A glutamate on a helix of 5-carboxymethyl-2-hydroxymuconate isomerase from Shewanella marks this site, lying where two heavy-chain loops of an antibody Fv meet. The same helix presents a second glutamate, an arginine and several nonpolar side chains, with short loop segments alongside.

Target sequence: MPHCVIEYSAPLAELIDIPKLVKETHQGAIDSGLFESKAIKIRAHRCDDFLMGTEPDDNFIHIRLSIMPDRSNEQKTVLLERIYANIVALTSDVNSVTIEILDIDSQHYFKALAPS

Starting Fv: VH: EVQLVQSGAEVKKPGASVKVSCKASGYTFTDYLMHWVRQAPGQGLEWIGYILPEYGVTTYRRKFQGRVTMTADTSTSTVYMELSSLRSEDTAVYYCARSLDDTRSGRVLAYWGQGTLVTVSS VL: DVQVTQSPSSLSASVGDRVTITCRSSQSLEQFRFGSSLSWYLHKPGKAPQLLIYEISNRLSGVPDRFSGSGSGTDFTLTISSLQPEDFATYYCQQSVMFGITFGQGTKVEIK

Predicted complex (target, then binder):
């Protein structure tokens, strides 16, 4: 744990390097110091159908990071900072970039890991 | 209650290093950023950077990048700020400061140490 | 880098006067919602700075209601409605943005 989902508007696939966005977001989570790097699970979803208010040509990136609920607000702020710092150069022309941290319900979270 | 107690005054020569300590009490040490701010004689307040103590994650103002190192010892609830390659313009009172209990940023400095005078003279 | 400029650099006033200090940022606080805020501090020689106002207009608990903050975008104001003897000090605004804190140059409020 943590789990990270990146949602992005489909036109961005032609404008920015999405695999690099995934790598830089992952690196930002590492840079926060809050997680072991092996525990970070991240993926990106292309959104073919979307609306950005009344602006049909606007693009978005939304990053949702689900974490264990034992982090302080200031630790979460560092996490947000480090993620954005890693992606800002790649995303400077995107109309909306948002990052959201969610605490999971730790009492109803199951994990089975393969032996290494 | 939150208390921040800093180490005593230092006199250094140019080119030396100084390490100032800040011992925290009255709160969960690892939950909050610790900031460092200085004031040179006749000058305004100048932010140096912060440390997140639990994992030693730091952010430094670009001016100090490469000369400042912040560390934390969670067993003693103490933060250290080391400034190297000292110059006369580094003469200042150095403060540690902790953020307000606000959910937004951790950059509103509500609790301050008493200050540590560092004098750099030839 | 974000810069914050205070005006005036100093002023002289009497007990009971209304004082206004302005703070101008080189970038709008609204550009980043990542913990951006503007705060005001009081600083006296030989003492640590004291937080007065955070998030533009919120008084810290224990700060007298003669202190008020206002503003938006790039322009912000601290108002002291009726100066008291303990209010003669240097005042700093502070902008917090991503990765950083920037203080204004300070405004020294002196007794006339």
């Amino acid at each position: 744990m943590p789990h990270c989902v990146i949602e992005y508007s489909a036109p961005l696939a032609e404008l920015i390097d999405i695999p690099k966005l995934v790598k830089e977001t992952h690196q930002g989570a590492i840079d926060s110091g809050l997680f072991e790097s092996k525990a970070i699970k991240i993926r990106a979803h292309r959104c073919d159908d979307f609306l950005m208010g009344t602006e049909p040509d606007d693009n978005f990136i939304h990053i949702r990071l689900s974490i264990m609920p034992d982090r302080s607000n200031e630790q979460k702020t560092v996490l947000l900072e480090r993620i954005y710092a890693n992606i800002v150069a790649l995303t400077s022309d995107v109309n909306s970039v948002t990052i959201e941290i969610l605490d999971i319900d730790s009492q109803h979270y199951f994990k089975a890991l393969a032996p290494s | 209650e939150v208390q921040l107690v800093q180490s005593g005054a230092e006199v250094k020569k140019p080119g030396a290093s100084v390490k100032v300590s800040c011992k925290a009490s009255g709160y969960t040490f690892t939950d909050y950023l610790m900031h460092w701010v200085r004031q040179a004689p006749g000058q305004g307040l100048e932010w140096i950077g912060y440390i997140l103590p639990e994992y030693g994650v730091t952010t430094y103002r670009r001016k100090f990048q490469g000369r400042v190192t912040m560390t934390a010892d969670t067993s003693t609830s103490t933060v250290y700020m080391e400034l190297s390659s000292l110059r006369s313009e580094d003469t200042a009172v150095y403060y540690c400061a902790r953020s307000l209990d606000d959910t937004r940023s951790g950059r509103v400095l509500a609790y301050w140490g008493q200050g540590t005078l560092v004098t750099v003279s030839s | 880098d974000v810069q914050v400029t205070q005006s005036p650099s100093s002023l002289s006033a009497s007990v009971g006067d209304r004082v206004t200090i302005t703070c101008r940022s080189s970038q709008s606080l609204e550009q980043f919602r990542f913990g951006s805020s503007l705060s005001w501090y009081l600083h006296k020689p030989g003492k640590a700075p004291q937080l007065l106002i955070y998030e533009i207009s919120n008084r810290l608990s224990g700060v007298p209601d003669r202190f008020s903050g206002s503003g938006s975008g790039t322009d912000f104001t601290l108002t002291i409605s009726s100066l008291q003897p303990e209010d003669f000090a240097t005042y700093y605004c502070q902008q917090s943005v991503m990765f950083g804190i920037t203080f204004g140059q300070g405004t020294k409020v002196e007794i006339k």

All structures and outcomes here come from computational prediction, and none has been confirmed by experiment. Numbering runs sequentially along each chain and follows no antibody scheme. Binder residues are marked VH or VL, and unmarked residues belong to the target. Each candidate is built on, and compared with, the best design so far, called the baseline.

VL F34->N/F99->D replaces two aromatic rings: VL F34 in CDR-L1 rests on target L80, and VL F99 in CDR-L3 lies against E81 and A85. The modelled interface deteriorates, and neither swap is kept. Both new side chains lack a steady contact. Lost nonpolar surface is a likely cause, and the aspartate may also be repelled by E81.

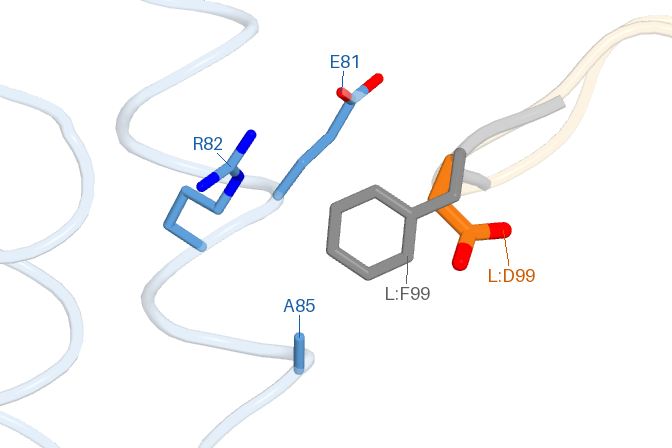
VL F99->D near target E81, R82 and A85, with the old side chain gray, the new one orange and target residues blue. Here and below, any dashes link polar atoms that lie close in one sampled model; the description keeps to bonds found in a majority of the models.

VH Y55->T/VL F34->G changes the CDR-H2 tyrosine that covers target loop residues G33 and L34, and removes the ring on L80. The candidate scores about level with the baseline, which stays. Threonine reaches both loop residues, glycine holds no contact, and VH E54 gains a salt bridge to R71. Both rings seem dispensable, unless gains and losses cancel.

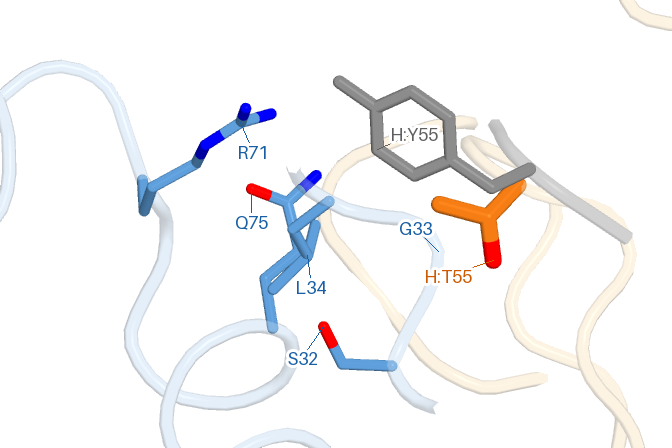
VH Y55->T with target G33, L34 and R71.

VH Y55->V/S99->L alters the same tyrosine and a CDR-H3 serine that hydrogen-bonds to target E74. The pair is predicted to strengthen binding and enters the baseline. Valine touches only G33, leucine lies against E74, and VH L33 gains contact with V78. Covering the glutamate's carbon stem may be worth more than the serine's bond, although the two swaps cannot be credited separately.

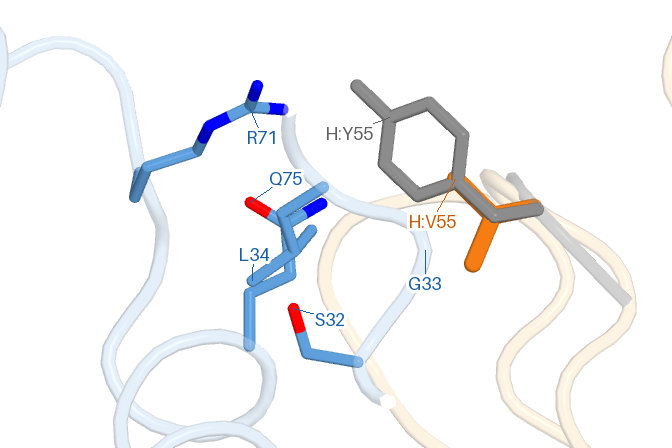
VH Y55->V with target S32, G33 and L34.

In VH D31->H/VL F34->H, the outgoing CDR-H1 aspartate sits against target S72 with a backbone hydrogen bond, and the phenylalanine touches L80 and E81. The result scores far below the baseline. VH H31 preserves the S72 contacts, but VL H34 only grazes T77 and L80, and VH T30 loses its backbone bond to Q75. Since glycine was tolerated at VL 34, a disturbed CDR-H1 is a plausible cause.

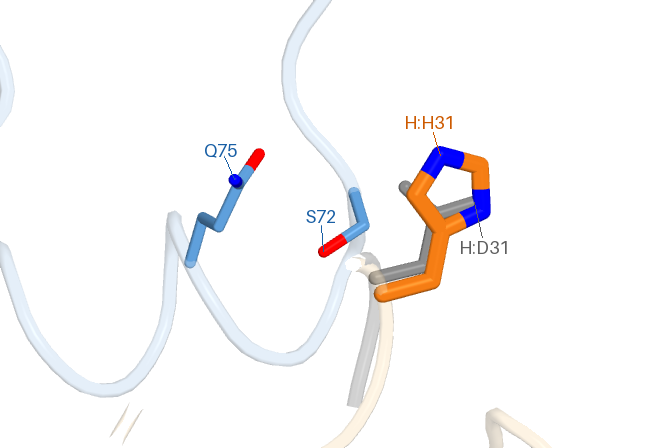
VH D31->H beside target S72 and Q75.

VH D31->R/D102->G removes the aspartate on S72 and another in CDR-H3 that has no stable target contact. This is expected to be a much weaker binder and is set aside. Arginine retains the S72 contacts and adds a hydrogen bond to the D70 backbone, yet VH T30 again lets go of Q75. The shift toward positive charge may be unwelcome near target R71, or glycine may loosen CDR-H3.

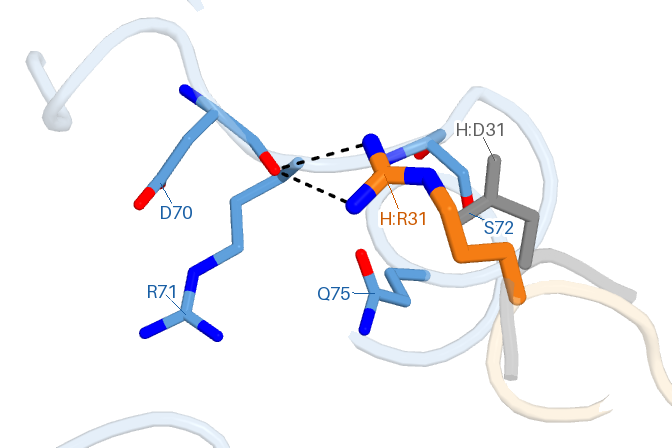
VH D31->R among target D70, R71, S72 and Q75.

VH Y32->N/Y50->N shortens two tyrosines, the first lying on E74 and the second, in CDR-H2, touching V78 and hydrogen-bonding to E81. The swaps are predicted to impair binding and are dropped. VH N32 still meets E74, but VH N50 has no lasting contact. CDR-H1 also loses its bond to Q75 and its packing against S72 and V78. Asparagine is probably too short to reach the helix from VH 50.

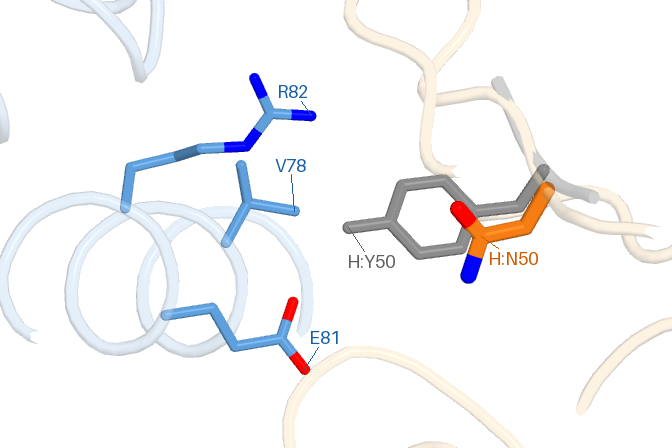
VH Y50->N facing target V78, E81 and R82.

VL G100->L adds a side chain at a CDR-L3 position with no steady hold on the target. Predicted binding is essentially unchanged, so the baseline keeps glycine. Leucine makes no regular contact either, though other residues adjust: VH Y50 leans on E81, and VL F99 trades A85 for T77. The position appears to have room to spare.

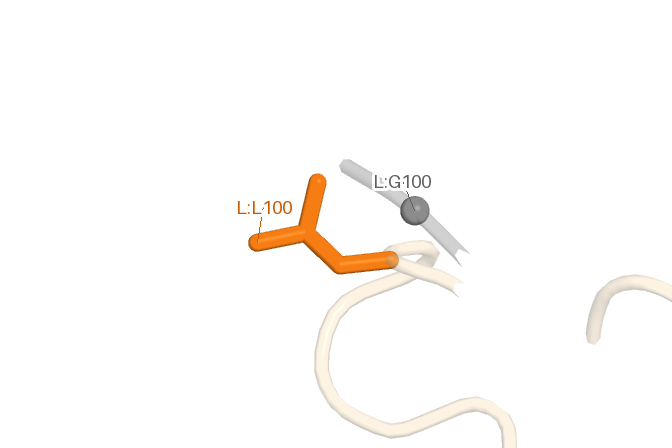
VL G100->L, with no target residue near enough to draw.

VH V55->L/L99->D exchanges the valine on target G33 and the leucine on E74. The modelled interface deteriorates sharply, and the baseline stands. The complex cannot be placed reliably, so no new contacts can be read. On chemical grounds, a carboxylate next to E74 is the more suspect change, as the two negative charges would repel.

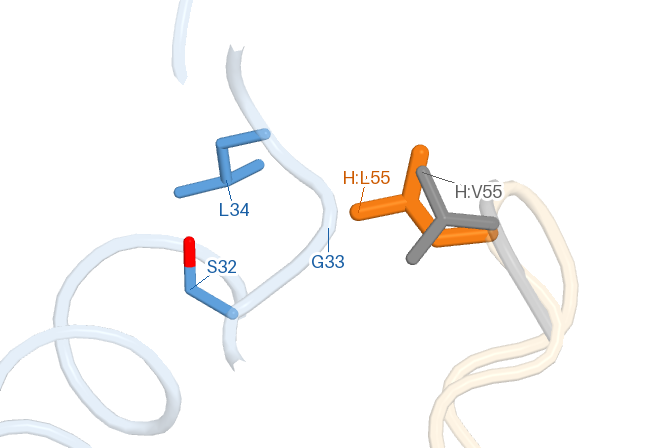
VH V55->L near target S32, G33 and L34.

VH L99->F puts a ring in place of the leucine on E74. It scores about the same as the baseline and is not adopted. Phenylalanine only brushes E74, and the contacts rearrange. VH R107 exchanges its E81 salt bridge for a hydrogen bond to T77, VH D102 gains a backbone bond to N73, and VL F99 reaches E74, while VL F34 leaves L80 and VL M98 leaves Y84. These shifts presumably balance out.

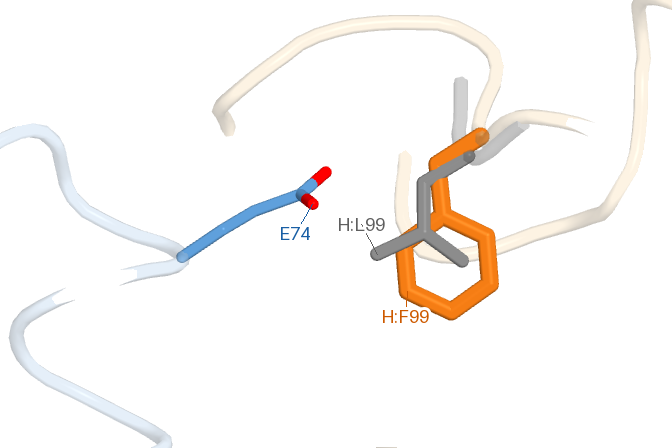
VH L99->F beside target E74.

VH L33->I/L99->H changes two leucines that touch E74. The first, in CDR-H1, also contacts V78 and makes a backbone hydrogen bond to E74. A far weaker binder is expected, and both leucines stay. No dependable structure emerges, so contacts cannot explain the result or divide it between the swaps.

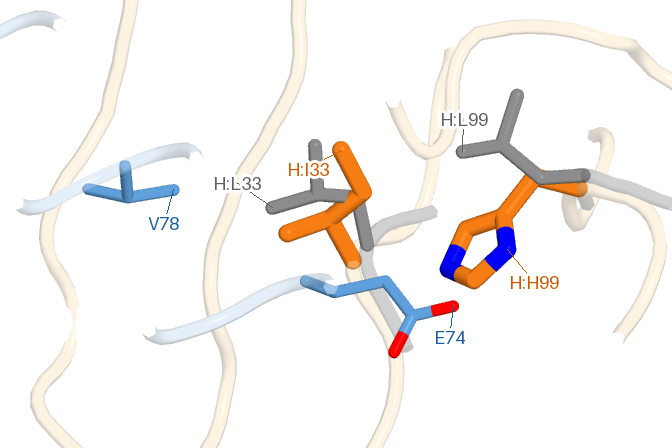
VH L33->I/L99->H with target E74 and V78.

VH V55->T/L99->Q introduces polar groups where valine meets G33 and leucine meets E74. The candidate scores far below the baseline. Yet threonine touches target G33 and L34, and glutamine both lies against E74 and hydrogen-bonds to it, so the contacts offer no explanation. Threonine was tolerated at VH 55 earlier, which points toward the glutamine. Its bond may not repay the cost of removing a polar group from water.

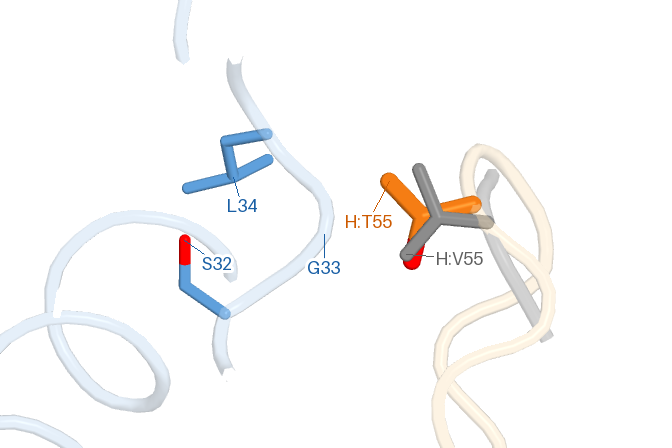
VH V55->T against target S32, G33 and L34.

VH Y32->H replaces the CDR-H1 tyrosine resting on E74 with a smaller ring. The modelled interface improves, and the swap is carried forward. Histidine stays against E74 and adds a hydrogen bond to it, while VH L33 stops packing there. The likely advantage is a ring that preserves contact and also places a donor by the carboxylate.

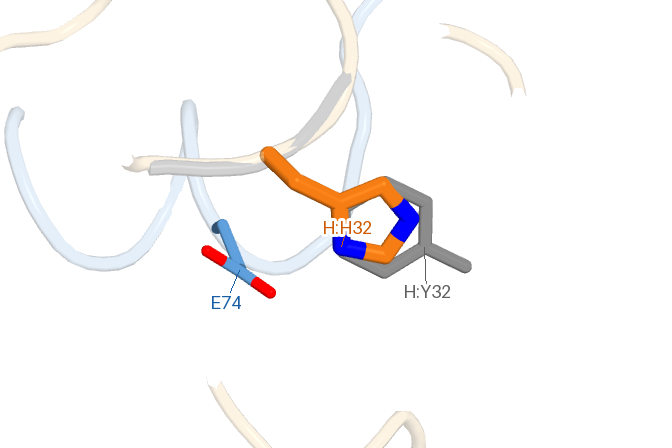
VH Y32->H beside target E74.

VH T30->Q lengthens the CDR-H1 residue that has a backbone hydrogen bond to Q75. This swap is predicted to weaken binding, so threonine remains. Glutamine hardly reaches Q75, and new contacts from VH E54 to Q75 and VH L33 to E74 do not compensate. The short, branched threonine may help hold the loop in position for its bond.

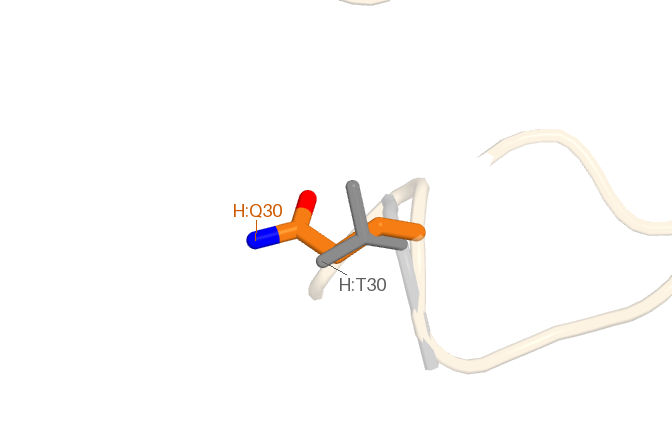
VH T30->Q, with no target residue close enough to be shown.

VH L33->R/V55->F enlarges the leucine that touches V78 and bonds to E74 through the backbone, along with the valine on G33. The pair scores below the baseline and is discarded. Arginine forms salt bridges with E74 and E81, and phenylalanine covers target G33 and L34, but VH H32 loses its hydrogen bond to E74. Arginine may compete with the histidine, and its bridges may not offset the cost of burying a charge.

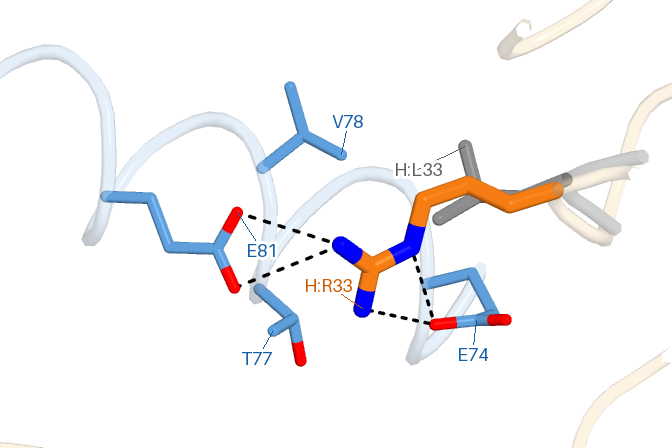
VH L33->R among target E74, T77, V78 and E81.

VH L33->T/VL G100->L shrinks that same leucine by E74 and V78 and replaces the CDR-L3 glycine, which has no steady contact. Together they are predicted to improve binding, and both join the baseline. Threonine gives up V78 but adds a side-chain hydrogen bond to E74 alongside the backbone one. VH E54 bridges to R71, and VH Y50 and VL F99 shift as they did with VL G100->L alone. That leucine still has no stable contact and was neutral earlier, so threonine is the likelier source of the gain.

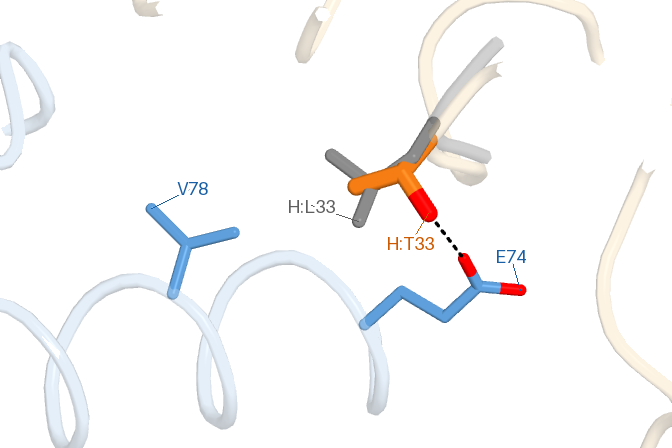
VH L33->T with target E74 and V78.

VH D31->Y/R107->L removes the aspartate on S72 and the CDR-H3 arginine paired with E81. The candidate is expected to be a weaker binder, and the baseline holds. Tyrosine keeps the S72 contacts, leucine merely skims T77, and VL F99 loses contact with Y84. The missing salt bridge is a plausible cause, though losing the aspartate may also contribute.

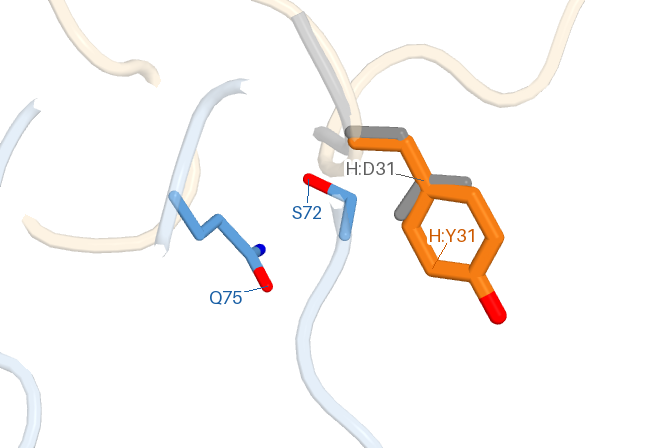
VH D31->Y near target S72 and Q75.

The best design carries VH Y32->H/L33->T/Y55->V/S99->L and VL G100->L. It scores far above the start, and its interface is predicted with confidence.

Final Fv: VH: EVQLVQSGAEVKKPGASVKVSCKASGYTFTDHTMHWVRQAPGQGLEWIGYILPEVGVTTYRRKFQGRVTMTADTSTSTVYMELSSLRSEDTAVYYCARLLDDTRSGRVLAYWGQGTLVTVSS VL: DVQVTQSPSSLSASVGDRVTITCRSSQSLEQFRFGSSLSWYLHKPGKAPQLLIYEISNRLSGVPDRFSGSGSGTDFTLTISSLQPEDFATYYCQQSVMFLITFGQGTKVEIK

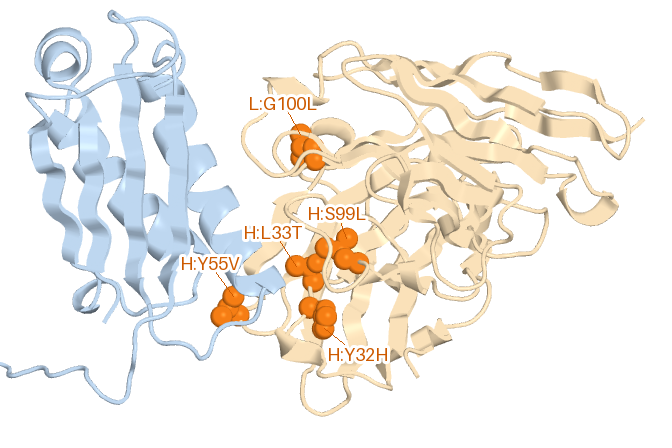
The final complex, with the target pale blue, the binder pale orange and side chains that differ from the start as orange spheres.

The predictions favor a binder that surrounds target E74 with compact hydrogen-bond donors, histidine at VH 32 and threonine at VH 33, and a nonpolar side chain at VH 99, where leucine and phenylalanine fare alike. They also favor keeping VH T30 and VH D31 by Q75 and S72. Further along the helix, VH Y50 and VH R107 give E81 a hydrogen bond and a countercharge, and the ring of VL F99 covers T77, L80, E81 and Y84. VH L52 on Q75 and V78, VH E54 on R71, and VH T58 and VH T59 on R82 complete the modelled interface but were never varied. A small branched residue appears sufficient at VH 55.

The predictions disfavor glutamine at VH 30. On the less direct evidence of paired swaps, they also argue against aspartate, histidine or glutamine at VH 99, bulky or basic residues at VH 31, arginine at VH 33, loss of the charge at VH 107, and short polar replacements for VH Y50 or VL F99.